Biochemist: The target is a NIPSNAP family protein from a Chloroflexota bacterium: MIYELRIYEAAPGKMPALHARFRDHTMRIFGNHGMEVVGFWTYAHGGWSDQLVYIMRFDSMEDRAAKWAAFAADEEWREVVTESQRDGSLTTRIRSDILAATDYSPMQ

The starting nanobody is: QVQLVESGGGLVQVGGSLRLSCVVSGSVFNMLEMGWYRQAPGKRREMVADIFNDGSAYYAGSVKGRFTISRDNAKKTSYLQMNNVKPEDTGVYYCRLEALDDYWGQGTQVTVSS

Predicted structure:
């Protein structure tokens, strides 16, 4: 079991559109591909106000790679990306960190 | 427009070596992850190797110890060094880039012959 921490930095003024894309489309399409989200957060303090943080769970790096590849090629997702980004990218930077649980972590 | 162009594919004998290259052209930001995937006839496209922008690399179990992925961020290029190739390594190898969006190359054929 591995976890992926992702941090999106929204483009200026695009934070509401970024939230809307996740709420209205991305979560469902993740579900269609068996992609499990642990949660979504924004910083209550610290960080930057234009950051969206989420964590995903995968069985392995191979499982992660297969699911992201299928998601990236999903025709509904390609339409969502095209429509949501007609006026430019919703994000300026994305960070991805792969985490492995310690043997004492409550979340394994 | 962003393009990924693979090169270096071809025919290689069992136990031999081959080096694939993928060059990213066009204006692209946040080249977070580059990877190599392969697809054999009748099979799903599968991950071979991934490399993040900090150089951390990950491999499918079937290629670990035989293949090495690397990237040159200044040249916007990833490389897949394939050593000790086996017949099961035959397939079309695709370069992938995750930046602000996902990009794929057109694929390059690798054929392992005895």
């Amino acid at each position: 079991m591995i976890y992926e921490l992702r941090i999106y930095e929204a483009a200026p003024g695009k934070m509401p559109a970024l939230h809307a894309r996740f709420r209205d489309h991305t979560m469902r399409i993740f579900g269609n591909h068996g992609m499990e989200v642990v949660g979504f957060w924004t910083y209550a303090h610290g960080g930057w106000s234009d950051q969206l943080v989420y964590i995903m769970r995968f069985d392995s790096m191979e499982d992660r790679a297969a699911k992201w590849a299928a998601f990236a090629a999903d025709e509904e997702w390609r339409e969502v990306v095209t429509e949501s980004q007609r006026d430019g990218s919703l994000t300026t930077r994305i960070r991805s960190d792969i985490l492995a649980a310690t043997d004492y972590s409550p979340m394994q | 427009q962003v393009q990924l162009v693979e090169s270096g594919g071809g025919l290689v004998q069992v136990g031999g070596s081959l080096r694939l290259s993928c060059v990213v052209s066009g204006s692209v930001f946040n080249m977070l992850e580059m990877g190599w995937y392969r697809q054999a006839p009748g099979k799903r496209r599968e991950m071979v190797a991934d490399i993040f922008n900090d150089g951390s690399a990950y491999y499918a179990g079937s290629v670990k110890g035989r293949f090495t992925i690397s990237r040159d961020n200044a040249k916007k290029t990833s490389y897949l060094q394939m050593n000790n190739v086996k017949p099961e390594d035959t397939g079309v190898y695709y370069c992938r880039l995750e930046a602000l969006d996902d990009y794929w190359g057109q694929g390059t054929q690798v054929t392992v012959s005895s």

Structural biologist: All structures and binding effects here come from computation rather than measurement.

Biochemist: Numbering each chain sequentially, what happens with asparagine in place of the nanobody's Tyr58 and isoleucine in place of Tyr59?

Structural biologist: The modelled interaction gets much weaker. In CDR2, Tyr58 rests against the target's helical Met61, while Tyr59 only grazes target Glu62. The mutant has no reliable placement. Losing the ring over methionine may hurt, but the two mutations can't be separated.

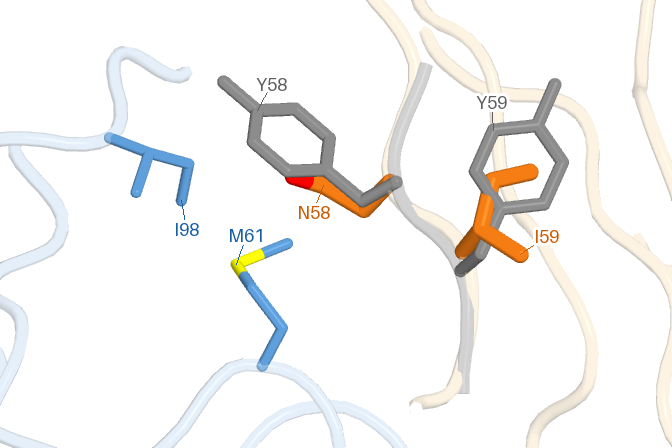
Asn58 and Ile59 overlaid on the template's pose near target Met61 and Ile98, with old side chains gray, new ones orange and target residues blue. The close-ups each come from a single predicted structure, whose polar contacts are dashed; some don't hold up in repeat predictions, and the text doesn't count them.

Biochemist: And tryptophan in place of Leu32, with glutamate in place of Arg96?

Structural biologist: This pair is predicted to be severely damaging. Leu32 in CDR1 lies against the target's strand residue Ser96, and the nanobody's Arg96 in CDR3 brushes target Trp68. The mutant's position is uncertain, so either added bulk or charge reversal could be responsible.

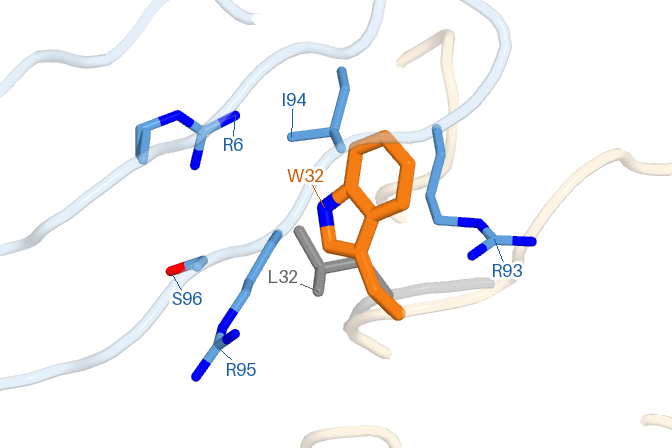
Trp32 overlaid on the template's pose near target Arg6 and Arg93 to Ser96.

Biochemist: What about just tyrosine in place of Leu32?

Structural biologist: It underperforms badly in silico. Leucine's contact with target Ser96 gives way to no dependable arrangement, suggesting that this template struggles to accommodate a ring there.

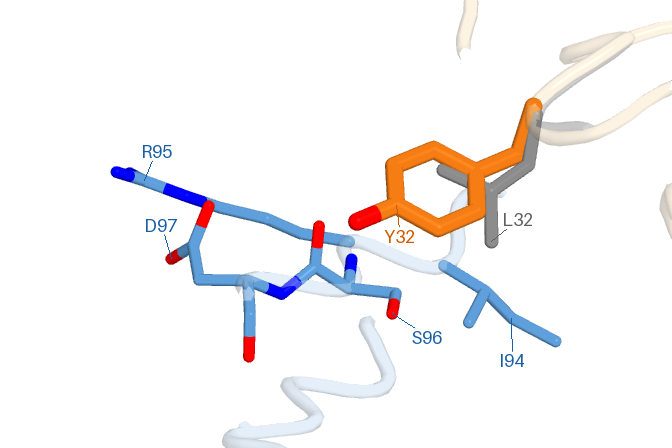
Tyr32 overlaid on the template's pose beside target Ile94 to Asp97.

Biochemist: Tyrosine in place of Phe52, together with tryptophan in place of Leu100?

Structural biologist: The modelled interface deteriorates sharply. Phe52 in CDR2 meets target Ile98, and Leu100 in CDR3 lies along target Thr91, Thr92 and Arg93. Both replacements are larger and might crowd these strand contacts, but the mutant's docking is too uncertain to tell.

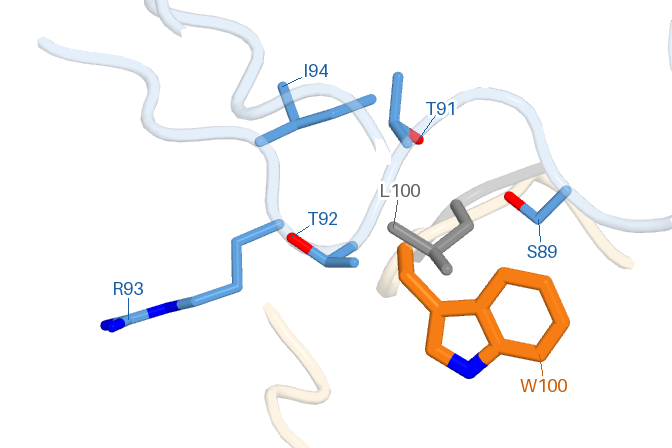
Trp100 beside target Ser89 and Thr91 to Ile94.

Biochemist: Suppose tyrosine in place of Phe52 comes with aspartate in place of Asn30.

Structural biologist: That is predicted to diminish binding greatly, with no trustworthy pose. In the template, CDR1's Asn30 touches target Arg93 and Ile94 and hydrogen-bonds to the latter's backbone. Both mutants carrying Tyr52 fare poorly, though neither isolates it.

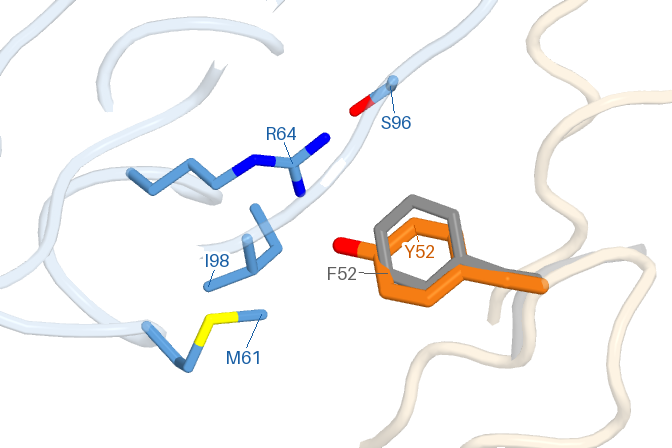
Tyr52 overlaid on the template's pose near target Met61, Arg64, Ser96 and Ile98.

Biochemist: How does lysine in place of Leu100 do?

Structural biologist: The modelled interaction gets weaker, and the placement becomes doubtful. Leucine covers target Thr91 to Arg93, and a positive charge probably suits that arginine's neighborhood less than a branched hydrocarbon does.

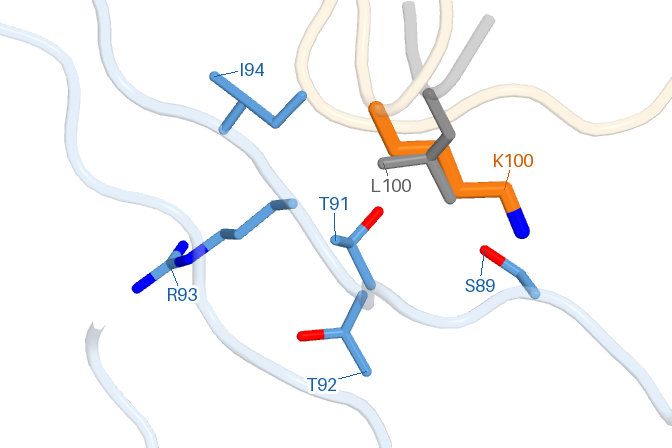
Lys100 near target Ser89 and Thr91 to Ile94.

Biochemist: Glutamine in place of Glu98?

Structural biologist: It is predicted to be tolerated, with no real change. This CDR3 glutamate forms a salt bridge with target Arg6, which glutamine only skims, so the charge pair seems dispensable. The starting design remains the template.

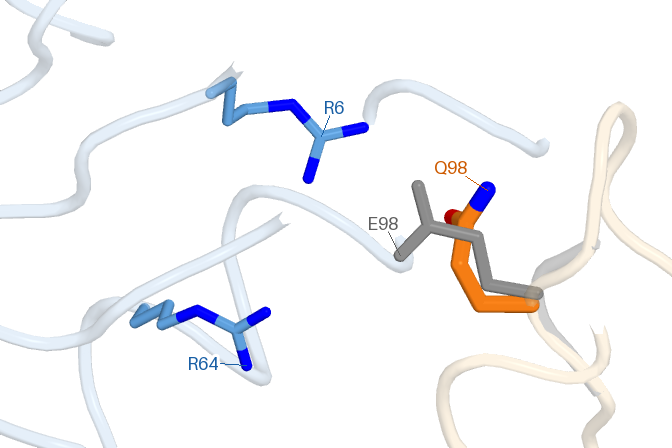
Gln98 with target Arg6 and Arg64.

Biochemist: What of alanine in place of Phe52, plus glutamine in place of Asp102?

Structural biologist: The mutant falls far behind, underperforming in silico. Phe52 contacts target Ile98, and CDR3's Asp102 contacts target Ala72. No clear pose survives. Alanine removes most of a hydrophobic side chain, a plausible cost, but glutamine may contribute too.

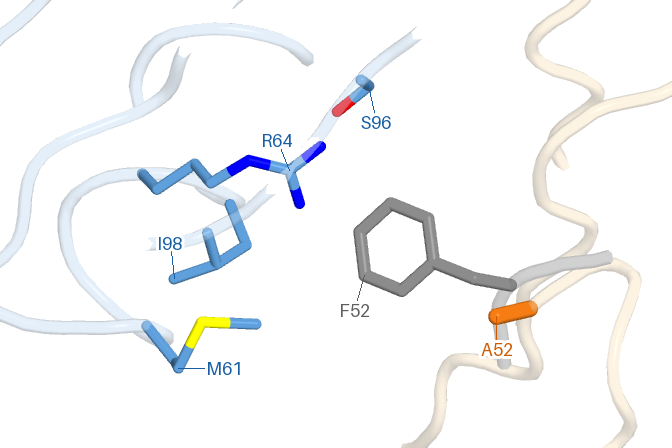
Ala52 near target Met61, Arg64, Ser96 and Ile98.

Biochemist: Tyrosine in place of Glu33, and glutamate in place of Asp50?

Structural biologist: Together they are predicted to be very damaging. CDR1's Glu33 forms a salt bridge with target Arg64, while CDR2's Asp50 sits at the fringe of target Arg64 and Ala65. The mutant can't be placed reliably, perhaps because tyrosine cannot supply that charge pair.

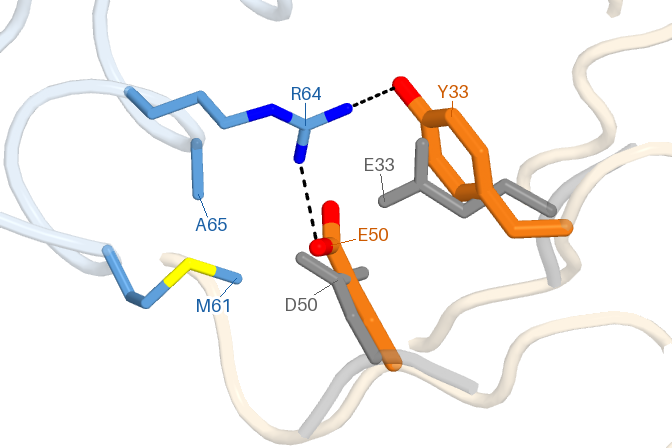
Tyr33 and Glu50 near target Met61, Arg64 and Ala65.

Biochemist: And phenylalanine in place of Tyr58?

Structural biologist: The modelled interface improves, and this becomes the template. Both rings lean on target Met61, so the contacts don't explain the gain. Shedding the hydroxyl may simply suit a hydrophobic neighbor.

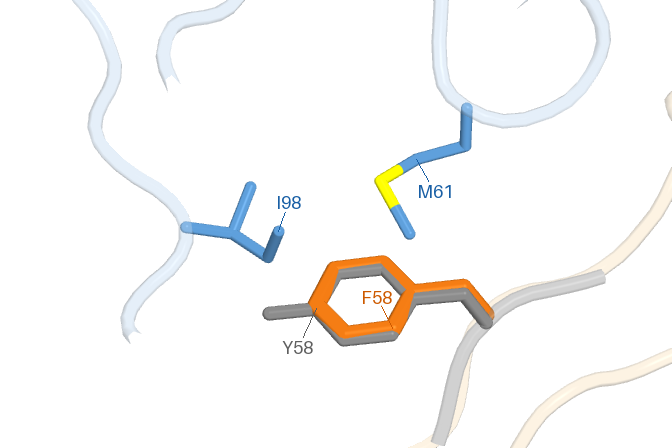
Phe58 with target Met61 and Ile98.

Biochemist: On that template, what does glutamine in place of Glu33 do?

Structural biologist: It is predicted to diminish binding. The salt bridge to target Arg64 becomes a hydrogen bond. Since glutamine is nearly the same shape, the negative charge appears to matter.

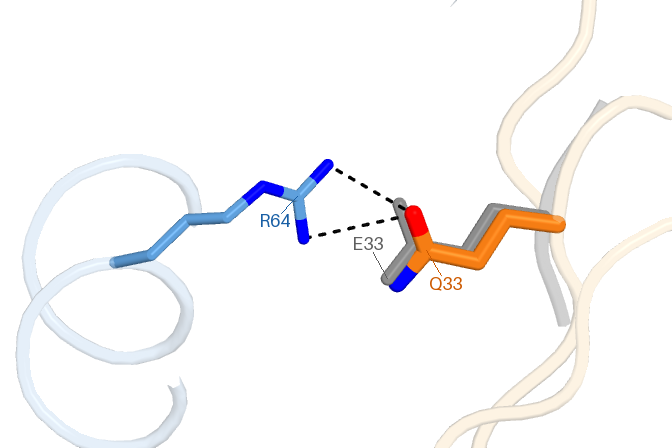
Gln33 beside target Arg64.

Biochemist: What about tyrosine in place of Leu32, now that Phe58 is present?

Structural biologist: The modelled interaction again gets far weaker. Leucine still meets target Ser96, whereas the tyrosine mutant finds no convincing pose. Phe58 alone evidently doesn't help accommodate it.

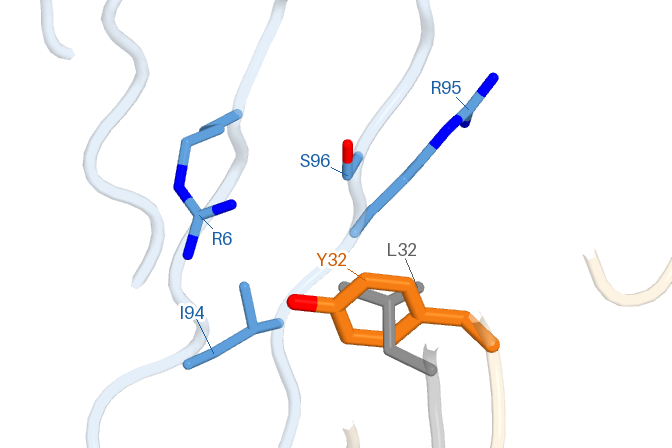
Tyr32 near target Arg6 and Ile94 to Ser96.

Biochemist: Valine in place of Asp50?

Structural biologist: This mutant outperforms the template in silico and replaces it. Aspartate's faint contacts with target Arg64 and Ala65 become a faint one with Met61. The benefit may come from removing a poorly paired charge near a hydrophobic patch.

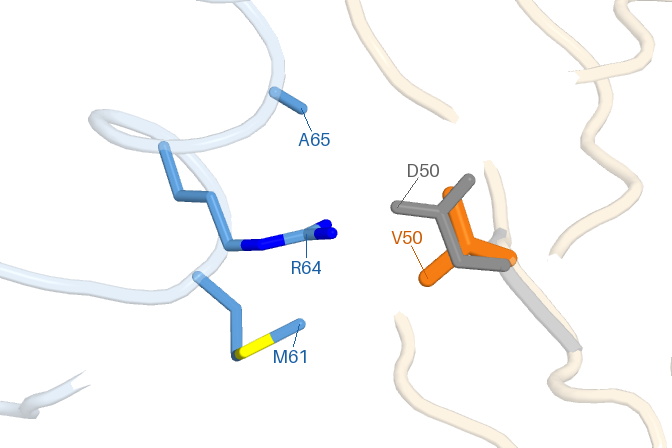
Val50 near target Met61, Arg64 and Ala65.

Biochemist: Next, aspartate in place of Asn30 with tyrosine in place of Asp101?

Structural biologist: The modelled interface deteriorates. Asp30 still touches target Arg93 but loses the backbone hydrogen bond to Ile94, perhaps because it lacks asparagine's amide donor. In CDR3, Tyr101 trades a salt bridge with target Arg78 for a hydrogen bond to target Gln85. Either loss could count.

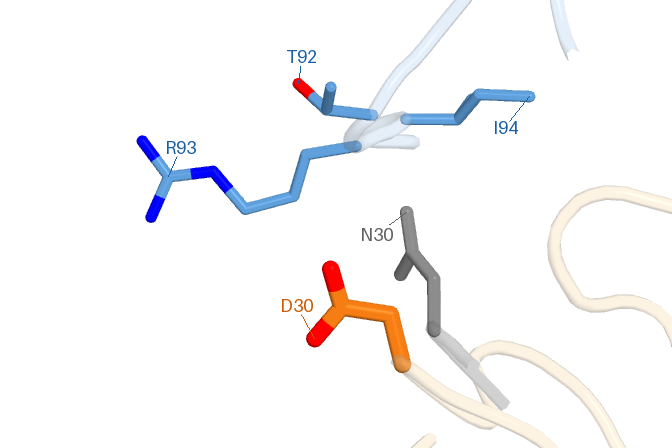
Asp30 beside target Thr92, Arg93 and Ile94.

Biochemist: Methionine in place of Phe52, and aspartate in place of Leu100?

Structural biologist: The combination is predicted to diminish binding substantially. Met52 gives up target Ile98 and only grazes Arg64 and Ser96. Leu100 here covers target Thr92 to Ile94, while aspartate makes no lasting contact. Two hydrophobic contacts vanish together, so their shares are unknown.

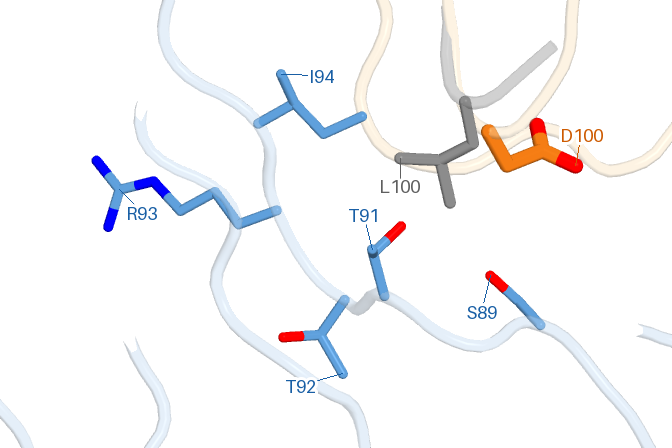
Asp100 near target Ser89 and Thr91 to Ile94.

Biochemist: How about leucine in place of Val50?

Structural biologist: It is predicted to be tolerated, about level with valine, which stays. Leucine presses more fully on target Met61, Tyr37 gains target Ala69, and Phe58 gains target Glu62. However, Phe52 loses target Ile98, and Gly61 loses its backbone hydrogen bond to target Glu62. These shifts seem to cancel.

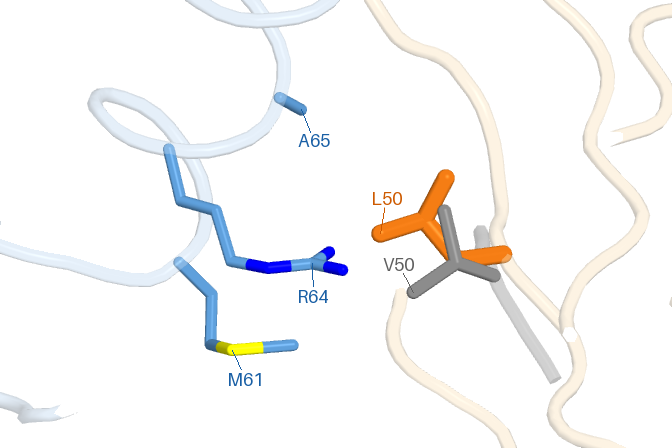
Leu50 with target Met61, Arg64 and Ala65.

Biochemist: Serine in place of Phe29, together with tyrosine in place of Leu32?

Structural biologist: The pair is predicted to boost binding, and both enter the template. Neither residue at CDR1 position 29 holds a steady target contact. Leu32 here only skims target Ile94 to Ser96, whereas Tyr32 settles against Ile94 and Ser96 and hydrogen-bonds to target Arg6. Phe58 gains target Ile98 and Arg96 gains target Ala69, while Glu98 loses its bridge to target Arg6 and Asp102 leaves target Ala72.

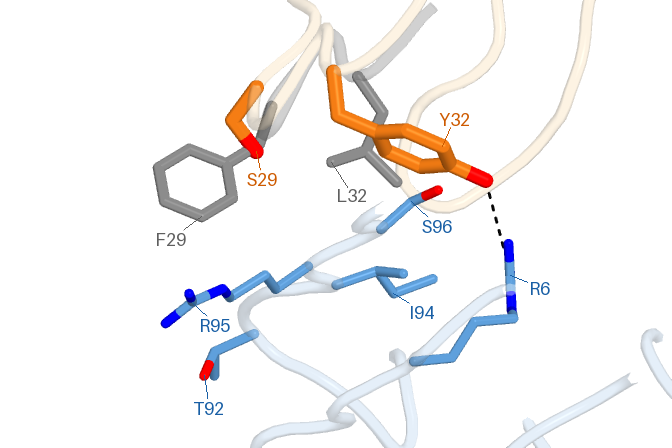
Tyr32 and Ser29 with target Arg6, Thr92 and Ile94 to Ser96.

Biochemist: Given the earlier Tyr32 results, what differs? 

Structural biologist: Its surroundings. Ser29 might let the loop adjust, but Val50 is also new since then, so the cause isn't isolated.

Biochemist: What about asparagine in place of Arg96, with tryptophan in place of Glu98?

Structural biologist: The modelled interaction gets stronger, and both are kept. Asn96 gives up arginine's contact with target Ala69. Glu98, by now paired with target Arg64, yields to a tryptophan spread across the target helix at Trp68, Ala69 and Ala72. Asp102 regains target Ala72, and Trp104 meets target Ala69. Small alanines plausibly leave room for a broad ring, and shortening residue 96 may help, though neither mutation appears alone.

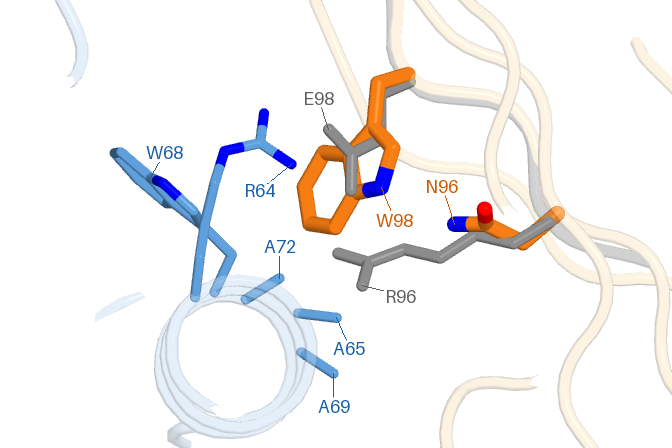
Trp98 and Asn96 with target Arg64, Ala65, Trp68, Ala69 and Ala72.

Biochemist: Which design is best overall?

Structural biologist: That last mutant, which far outperforms the start in silico and has a confidently predicted interface. It carries Ser29, Tyr32, Val50, Phe58, Asn96 and Trp98: QVQLVESGGGLVQVGGSLRLSCVVSGSVSNMYEMGWYRQAPGKRREMVAVIFNDGSAFYAGSVKGRFTISRDNAKKTSYLQMNNVKPEDTGVYYCNLWALDDYWGQGTQVTVSS

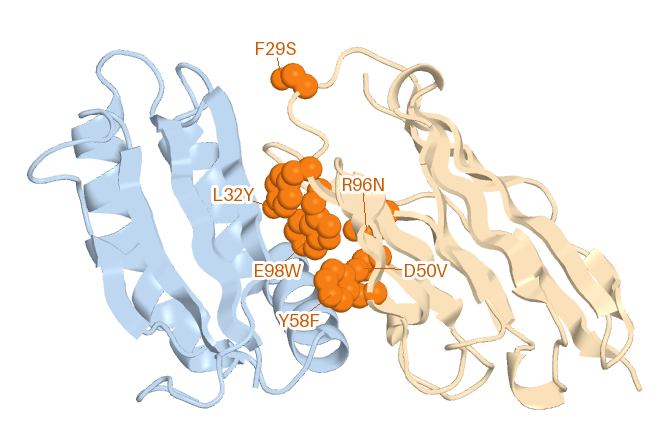
The whole final complex, with the target pale blue, the nanobody pale orange and side chains that differ from the start as orange spheres.

Biochemist: So what does this target want from a binder?

Structural biologist: The predictions favor hydrophobic cover in three places: Phe52 and Phe58 over target Met61 and Ile98, with valine or leucine nearby at 50; Trp98 over target Trp68, Ala69 and Ala72; and Leu100 along target Thr91 to Ile94. They favor specific polar partners too: Glu33 for target Arg64, Asp101 and Asp102 for target Arg78, and Asn30 for the backbone of target Ile94. Tyr32 can reach target Arg6, but is favored only with Ser29 and Val50 present.

They argue against charge at 100, neutralizing Glu33 and keeping aspartate at 50. Replacing Phe52 or Asn30 also looks risky, though that evidence comes only from paired mutations.